The target is an SCP domain-containing protein from Bacillaceae: MKEGFEYQLFDLTNASRVMHGLGVLEWDDQVRVTARKHSADMAENSYFSHTNPEGQSPFDRMEEDDIAFSVAGENLAYGQFSSIFAHEGLMNSLGHRENILKSDFKLLGVGVAFGPKHEPYFTENFYSKRKF

The starting antibody Fv, numbered sequentially along its heavy (H:) and light (L:) chains, is: VH: QVQLQQPGAELVKPGASVKLSCKASGYAYLFRIINWVKQRPGQGLEWIGNIEMPLGKTNYNEKFKRKATLTVDTSSSTAYMQLSSLTSDDSAVYYCVRFRVTRKAFAYWGQGTLVTVSA VL: DIVMTQAAPSVSVTPGESVSISCRSSKSLLNVRGNNALYWFLQRPGQSPQLLIYRASNRASGVPDRFSGSGSGTAFTLRISRVEAEDVGVYYCLQVLHFPMTFGAGTKLELK

Predicted structure:
């Protein structure tokens, strides 16, 4: 089930953070919805990009979903048939690795959707809440 | 105020290439994606492709993939479209445009560049 | 590619009256976020296009409330109440669900 992939990727992300001396990220159900929508859009419309056809960035999508952030980031993975392989790929990519190991992030939501050949699309949305 | 500045016209010969510019001003650091749109005289609009700042990721309409090359120069806040192997079918106005959609939507269009390919 | 059809190439209207412009898509434009990915633009003579309506029914900033959009899925309508001389131009629908983005052929609004 996609929930299993979502929670496993979350746990792997936190395991890598702990191994690098960082605090764990807290699971956030609100931003998980944003992440799931993007994974589903990519899977349904056969594209792989941080920017959707409307031209929305991850920040635009979070704003639209009322996520109040001071800092935010996004990682995407596609085609790996397990969260373990997806995480390995993310950690071996410099930009993705930097998001996973960014000390400023406090919250994470993971969303998974499956393409027509059952290939998984993974979205990790990271953020810290805006202070008021 | 965001503005996208384009040159007004280009006169070019068949078989040549032309590089069209689109300079963002005002809130240039908010510039993330530039779309390019073709309009032949008296005809409708066609989406050519877009390019995302700062990494230069592109999406092309397959129809234009061998005709257009999109690039950016982040230091000057300028997007470019090069059109190659020009023919009379390439004579058109070419717009750059930035869409942004959150709770509200904006579309910032350049004034367009008229490309004339003369025999 | 998603085909966008504006069946009427032109419409004529008496100033002060209302007019409707139709747009149909070959595929449902309802996206996974629950929005109809359909935009309306006006291109006045000699000008660049201007965004009027986004996501089928939302007016862009600065657009008068006499412009309204409706429809869902594959069929969409732009309604202009109390038409003014400034409304003359060509109206285009655009789908932004799927790459490549595609426009309708346009509907020219003329005054009687």

Nothing here has been measured; all structures and effects on binding are computational predictions.

The first variant combines H:V101Q, L:R33Y and L:V96L, and is predicted to be neutral. In CDR-L1, L:Arg33 forms salt bridges with the target's Glu64 and Asp65 (target residues carry no prefix) but sits near the like charge of Lys37. Tyrosine gives up the bridges and rests against Lys37 and Asp41. In CDR-H3, H:Gln101 adds a backbone hydrogen bond with Glu54, which L:Leu96 in CDR-L3 touches as valine did. The heavy chain also loses polar links to Thr51 and Glu63. Gains and losses may cancel, and the starting design remains the baseline.

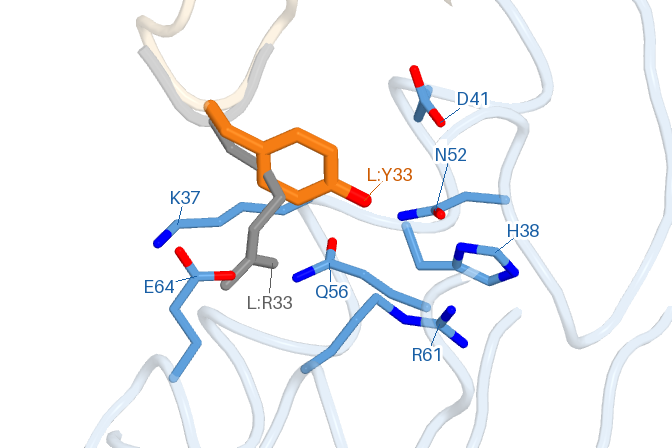
L:R33Y near target Lys37, Asp41 and Glu64, with the old side chain gray, the new one orange and target residues blue. Throughout, dashed lines are the polar contacts of just the one model drawn; the text counts only contacts that most of the models share.

With H:I33N and L:V96F, predicted affinity falls sharply. H:Ile33 in CDR-H1 and L:Val96 originally lie against Thr51 and Glu54, respectively, but the variant cannot be placed reliably on the target. Asparagine may remove useful nonpolar surface, or phenylalanine may crowd the target loop. The two effects cannot be separated, and both replacements are dropped.

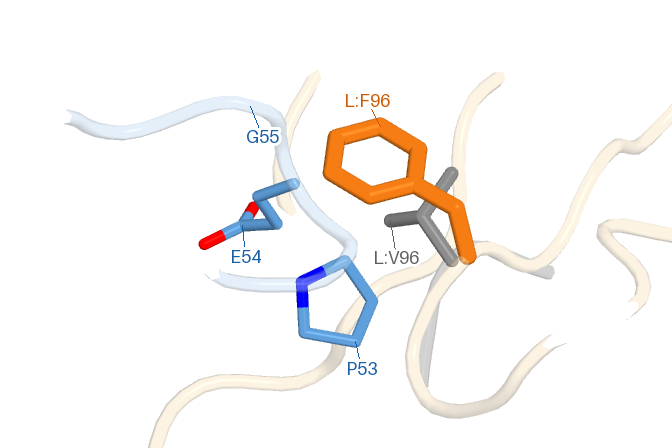
L:V96F laid onto the earlier design's pose, beside target Pro53, Glu54 and Gly55.

The single CDR-L1 replacement L:N35H is superior by the score and gives a new baseline. Histidine, like asparagine, only grazes Glu64. Elsewhere, H:Glu52 gains a hydrogen bond to Ser49, while L:Val32 loses contact with Glu44. The local contacts do not explain the improvement.

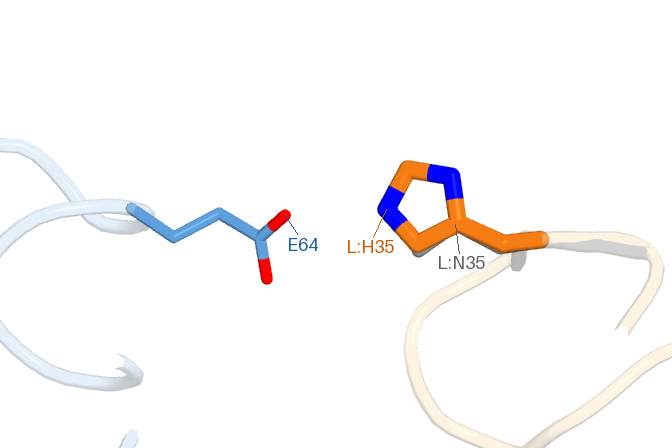
L:N35H beside target Glu64.

H:I33L makes the modelled interaction stronger and is carried forward. Leucine lies against Thr51 as isoleucine did, and H:Glu52 gains a hydrogen bond to that threonine's backbone. The two side chains are isomers, so moving the branch away from the main chain may let this part of the interface settle more snugly.

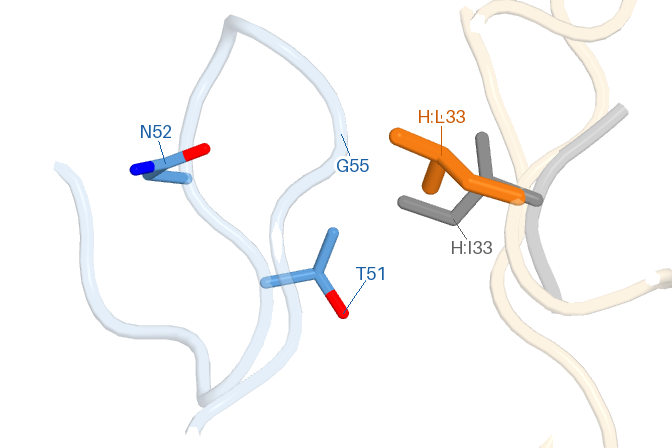
H:I33L with target Thr51, Asn52 and Gly55.

H:E52D, in CDR-H2, is predicted to be strongly deleterious. Glutamate hydrogen-bonds to Ser49 and to both the side chain and backbone of Thr51, whereas aspartate hardly reaches Thr51. The charge is unchanged, so the likely cause is the missing methylene: hydrogen bonds tolerate little extra distance. New contacts between H:Val101 and Glu54 do not compensate, and glutamate stays.

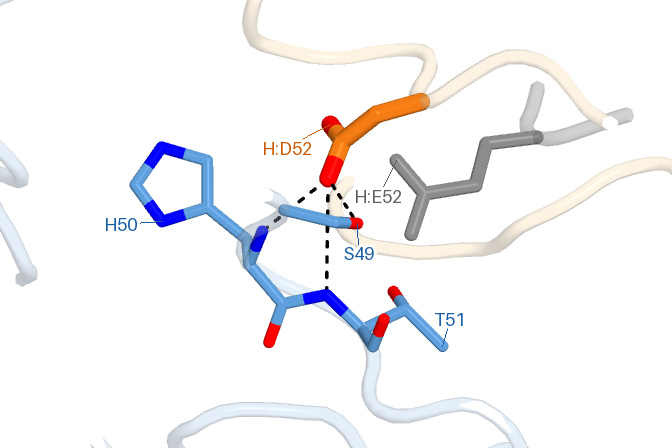
H:E52D with target Ser49, His50 and Thr51.

Pairing H:R32E with H:V101T gives a variant far inferior by the score, and it is discarded. In the baseline, H:Arg32 in CDR-H1 has no consistent target contact, and H:Val101 bonds to Gln56 through its backbone. No dependable bound arrangement emerges for the variant. Reversing a positive charge near such an acidic surface could be costly, but the polar threonine may also contribute.

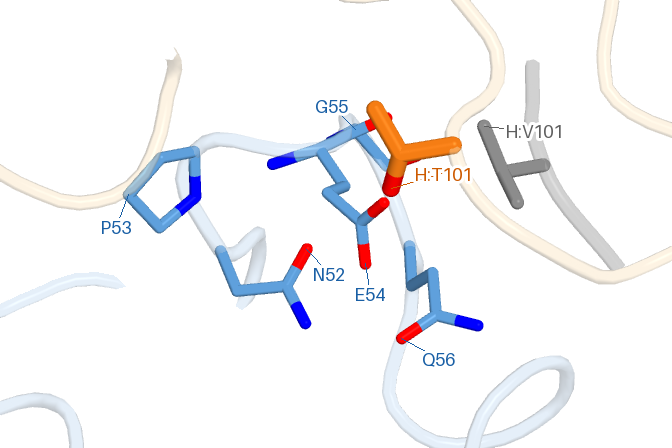
H:V101T laid onto the earlier design's pose, near target Pro53, Glu54 and Gln56.

The next variant carries H:L33I, H:T102L and L:R33S, and the modelled interaction gets much weaker. Serine is too short to reproduce L:Arg33's hold on the Arg61 backbone and has no charge to pair with Glu64 and Asp65. Restoring H:Ile33 undoes an earlier gain, and H:Glu52 loses its bond to the Thr51 backbone. H:Leu102 in CDR-H3 touches Glu63 as well as Asp60. Losses on both chains probably add up; the baseline stands.

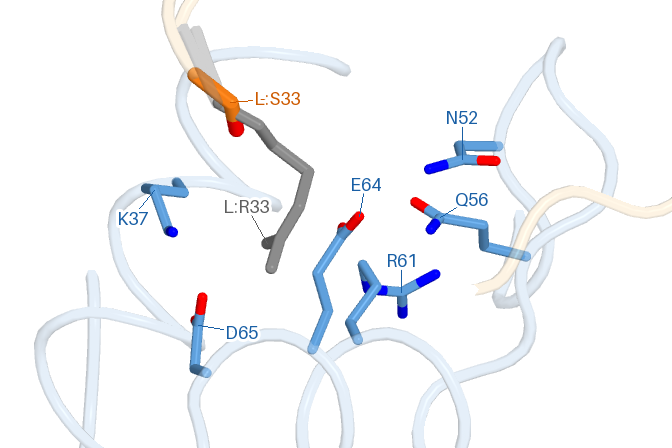
L:R33S among target Lys37, Arg61, Glu64 and Asp65.

Predicted affinity falls with L:R33K and L:H98A, so neither is kept. Lysine preserves the charge but bonds to Gln56 instead of bridging Glu64 and Asp65, perhaps because it lacks arginine's broad, forked head. In CDR-L3, alanine retains little of the histidine's contact with Asn45. Either loss could account for the result.

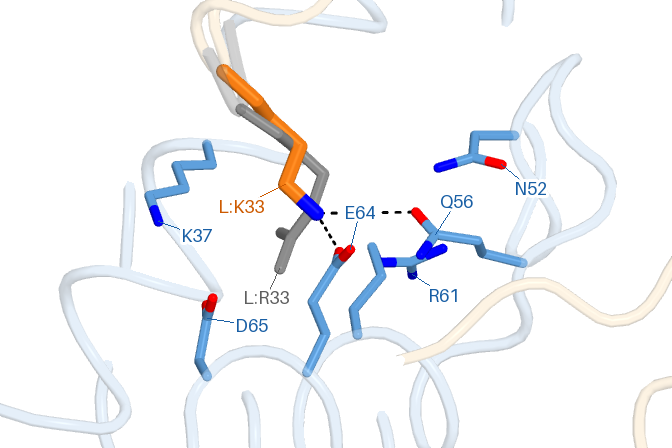
L:R33K with target Lys37, Gln56, Glu64 and Asp65.

Two CDR-H1 replacements, H:Y29D and H:F31Y, are together predicted to be beneficial and enter the baseline. Neither residue at H:29 makes a lasting target contact. Nor does H:Phe31, but H:Tyr31 settles against His50, Ser57, Pro58 and Phe59, where a target loop meets a helix. H:Val101 also gains a backbone bond with Glu54, while hydrogen bonds to Ser49 and Glu63 disappear. The new aromatic packing is a plausible explanation, although tyrosine is not tested alone.

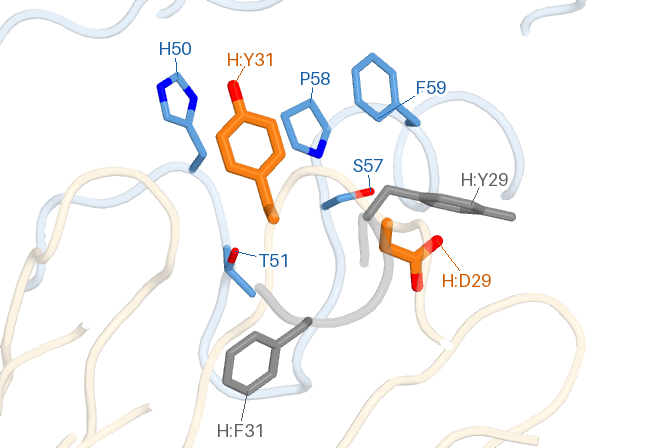
H:F31Y and H:Y29D, with the old binder laid onto the new pose and target His50, Ser57, Pro58 and Phe59 shown.

H:T102G leaves predicted affinity about the same and is not adopted. Threonine rests on Asp60, whereas glycine has no side chain and makes no steady contact. That packing seems to be worth little, or glycine's flexibility may offset its loss.

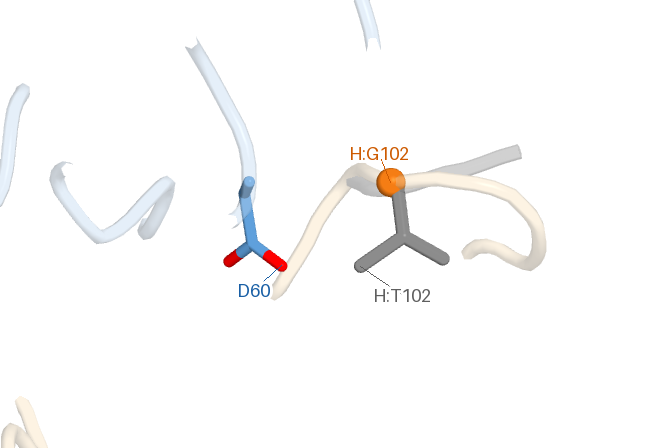
H:T102G beside target Asp60.

Combining H:T102G with L:V96L and L:H98Q is superior by the score, and all three are carried forward. H:Gly102 only brushes Gln56 and Glu64, L:Leu96 keeps the contact with Glu54, and L:Gln98 keeps that with Asn45. Since glycine alone is neutral, the gain probably involves one or both CDR-L3 replacements, possibly in concert with it. Their partners are unchanged, so the contacts offer no clear reason.

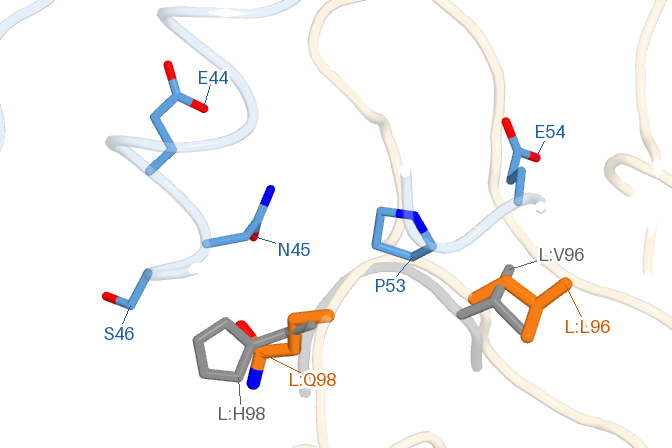
L:H98Q and L:V96L near target Asn45, Pro53 and Glu54.

With H:Y31F, H:F99L and L:V32I, the modelled interaction gets weaker, and the baseline is retained. Phenylalanine at H:31 loses the whole patch that tyrosine covers, and H:Leu30 leaves Phe59. The other sites change little: H:Leu99 in CDR-H3 still skims Glu54 and Gly55, and L:Ile32 in CDR-L1 still meets Lys37, Ala40 and Asp41. Removal of the tyrosine hydroxyl is therefore the leading suspect, though it is not isolated.

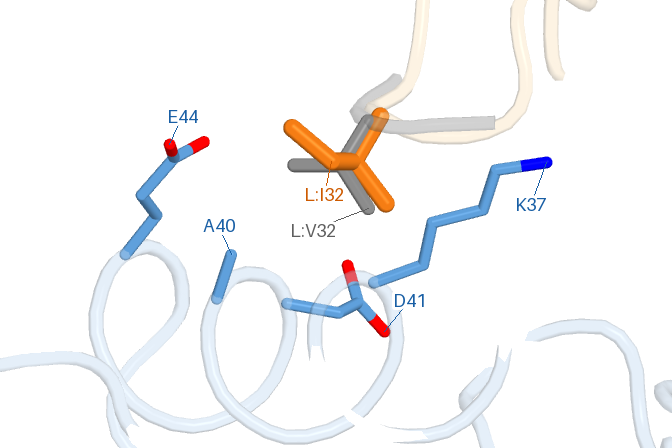
L:V32I with target Lys37, Ala40, Asp41 and Glu44.

H:L30I with H:V101A is predicted to be neutral and is set aside. Isoleucine takes over leucine's contact with Phe59, and alanine preserves the backbone-to-backbone bond with Glu54. Because that bond uses no side-chain atoms, it may explain why variants with either alanine or glutamine at H:101 are tolerated.

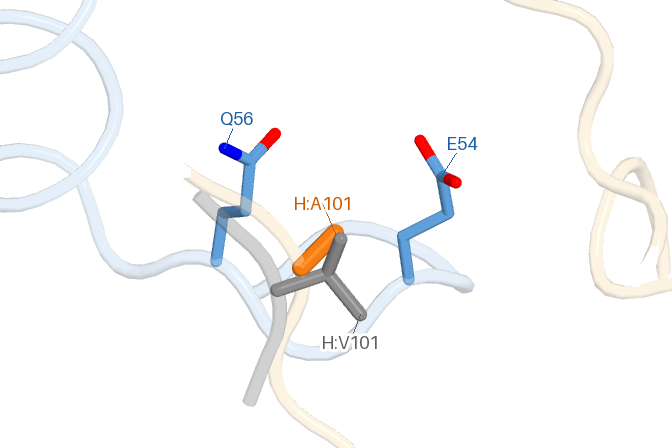
H:V101A with target Glu54 and Gln56.

The variant bearing H:E52F and L:N31R is inferior by the score and is not kept. In CDR-L1, arginine exchanges asparagine's hydrogen bond to Glu54 for salt bridges with Asp41 and Glu54, which looks attractive. However, H:Phe52 can only lean on Thr51, as its ring cannot make glutamate's hydrogen bonds, and H:Leu30 loses Phe59. Together with the aspartate result, this suggests that the bonds to Thr51 matter. The value of L:Arg31 alone remains unknown.

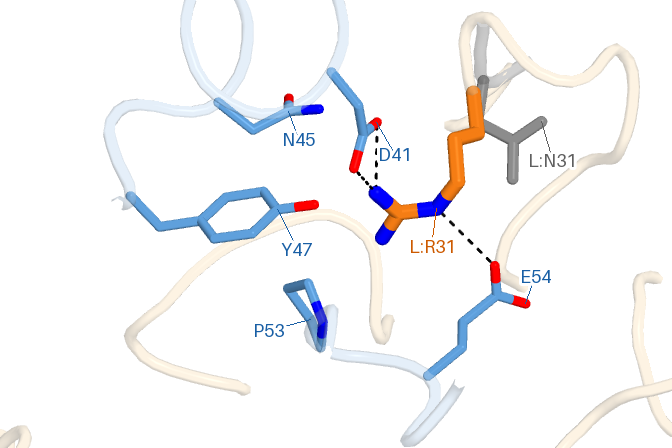
L:N31R near target Asp41, Asn45 and Glu54.

After H:K57T in CDR-H2, the modelled interaction is essentially unchanged, so lysine stays. It has only glancing contact with Phe48 and Ser49, and threonine likewise skims Phe48. H:Glu52 gains a bond to the His50 backbone without evident benefit. Position H:57 appears peripheral.

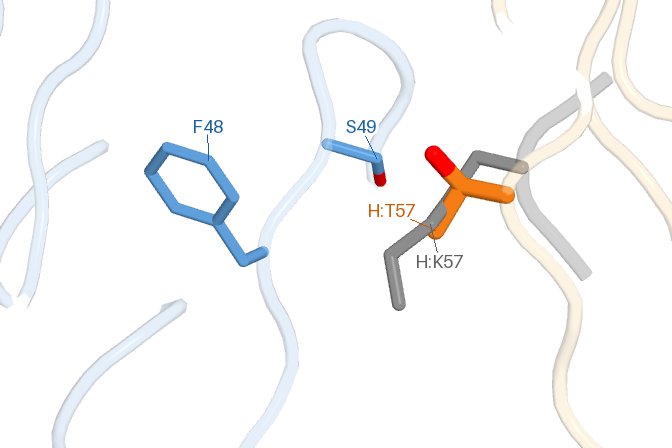
H:K57T beside target Phe48 and Ser49.

Predicted affinity falls with L:L97P in CDR-L3, and leucine is retained. Leucine lightly touches Asn45 and Pro53, whereas the proline variant gains a backbone hydrogen bond to Asn45 and a contact between L:Ala37 and Glu54. These gains do not explain the decline. Proline restricts the backbone and removes an amide hydrogen, which may strain the loop.

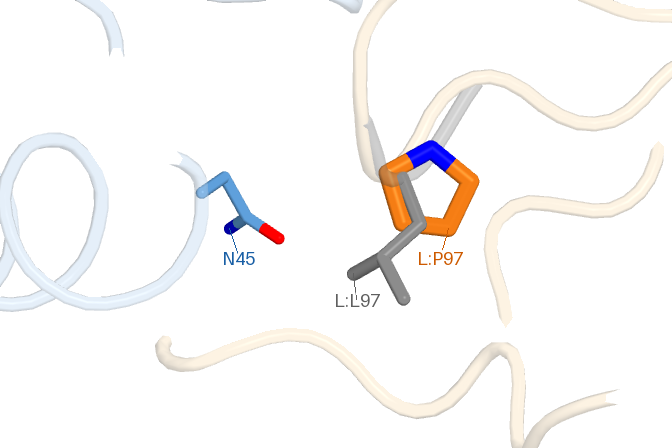
L:L97P beside target Asn45.

H:Y31L together with L:F99Y is about level with the baseline by the score and is not adopted. L:Tyr99 in CDR-L3 lies against Tyr47 and Pro53, just as phenylalanine does. H:Leu31 abandons the tyrosine's patch and H:Leu30 loses Phe59, but H:Arg32 now reaches Thr51 and Ser57, and H:Glu52 bonds to Ser49. These contacts may compensate, so H:Tyr31 does not seem indispensable.

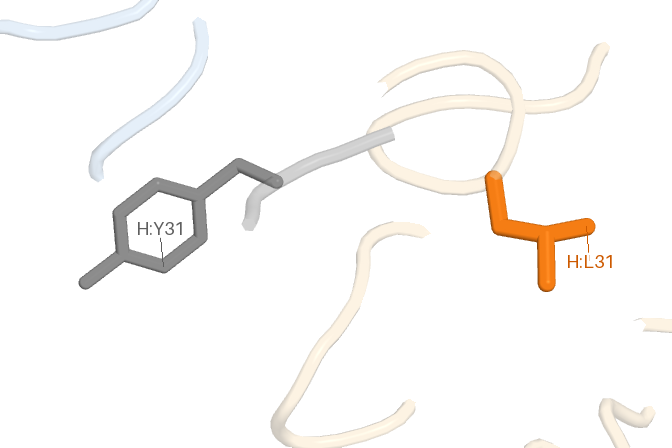
H:Y31L, with the old binder laid onto the new pose.

The best design carries H:Y29D, H:F31Y, H:I33L, H:T102G, L:N35H, L:V96L and L:H98Q. It is far superior to the start by the score, and its interface is predicted with confidence: VH: QVQLQQPGAELVKPGASVKLSCKASGYADLYRLINWVKQRPGQGLEWIGNIEMPLGKTNYNEKFKRKATLTVDTSSSTAYMQLSSLTSDDSAVYYCVRFRVGRKAFAYWGQGTLVTVSA VL: DIVMTQAAPSVSVTPGESVSISCRSSKSLLNVRGHNALYWFLQRPGQSPQLLIYRASNRASGVPDRFSGSGSGTAFTLRISRVEAEDVGVYYCLQLLQFPMTFGAGTKLELK

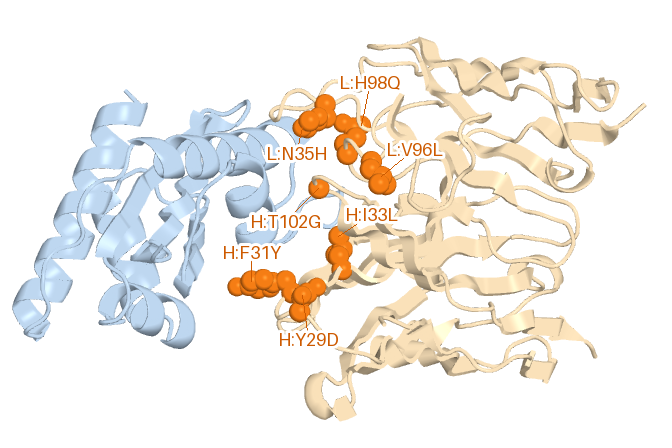
The whole final complex, with the target pale blue, the binder pale orange and side chains that differ from the start as orange spheres.

Against this target, the predictions favor a binder that surrounds the loop from His50 to Ser57 and presents positive charge to the acidic stretch that follows. Thr51 is best served by glutamate at H:52, long enough to hydrogen-bond, and by leucine at H:33. Glu54 is a hub, engaged by the H:101 backbone, the donors L:Asn31 and L:Tyr39, the charge of L:Arg55 and the aliphatic L:Leu96. Along the acidic stretch, H:Arg100 pairs with Asp60, H:Arg103 with Asp66, and L:Arg33 with Glu64 and Asp65, although the two heavy-chain arginines are never varied.

Around these polar contacts, the models favor tyrosine at H:31 against Pro58 and its neighbors, an aliphatic residue at H:30 on Phe59, and an aromatic ring at L:99 over Tyr47 and Pro53. H:57 and H:102 appear permissive. The clearest things to avoid are shortening H:Glu52 and placing proline at L:97. Evidence from combined replacements also argues, less firmly, against serine or lysine at L:33, phenylalanine at H:31, H:52 or L:96, asparagine at H:33, and glutamate at H:32 paired with threonine at H:101.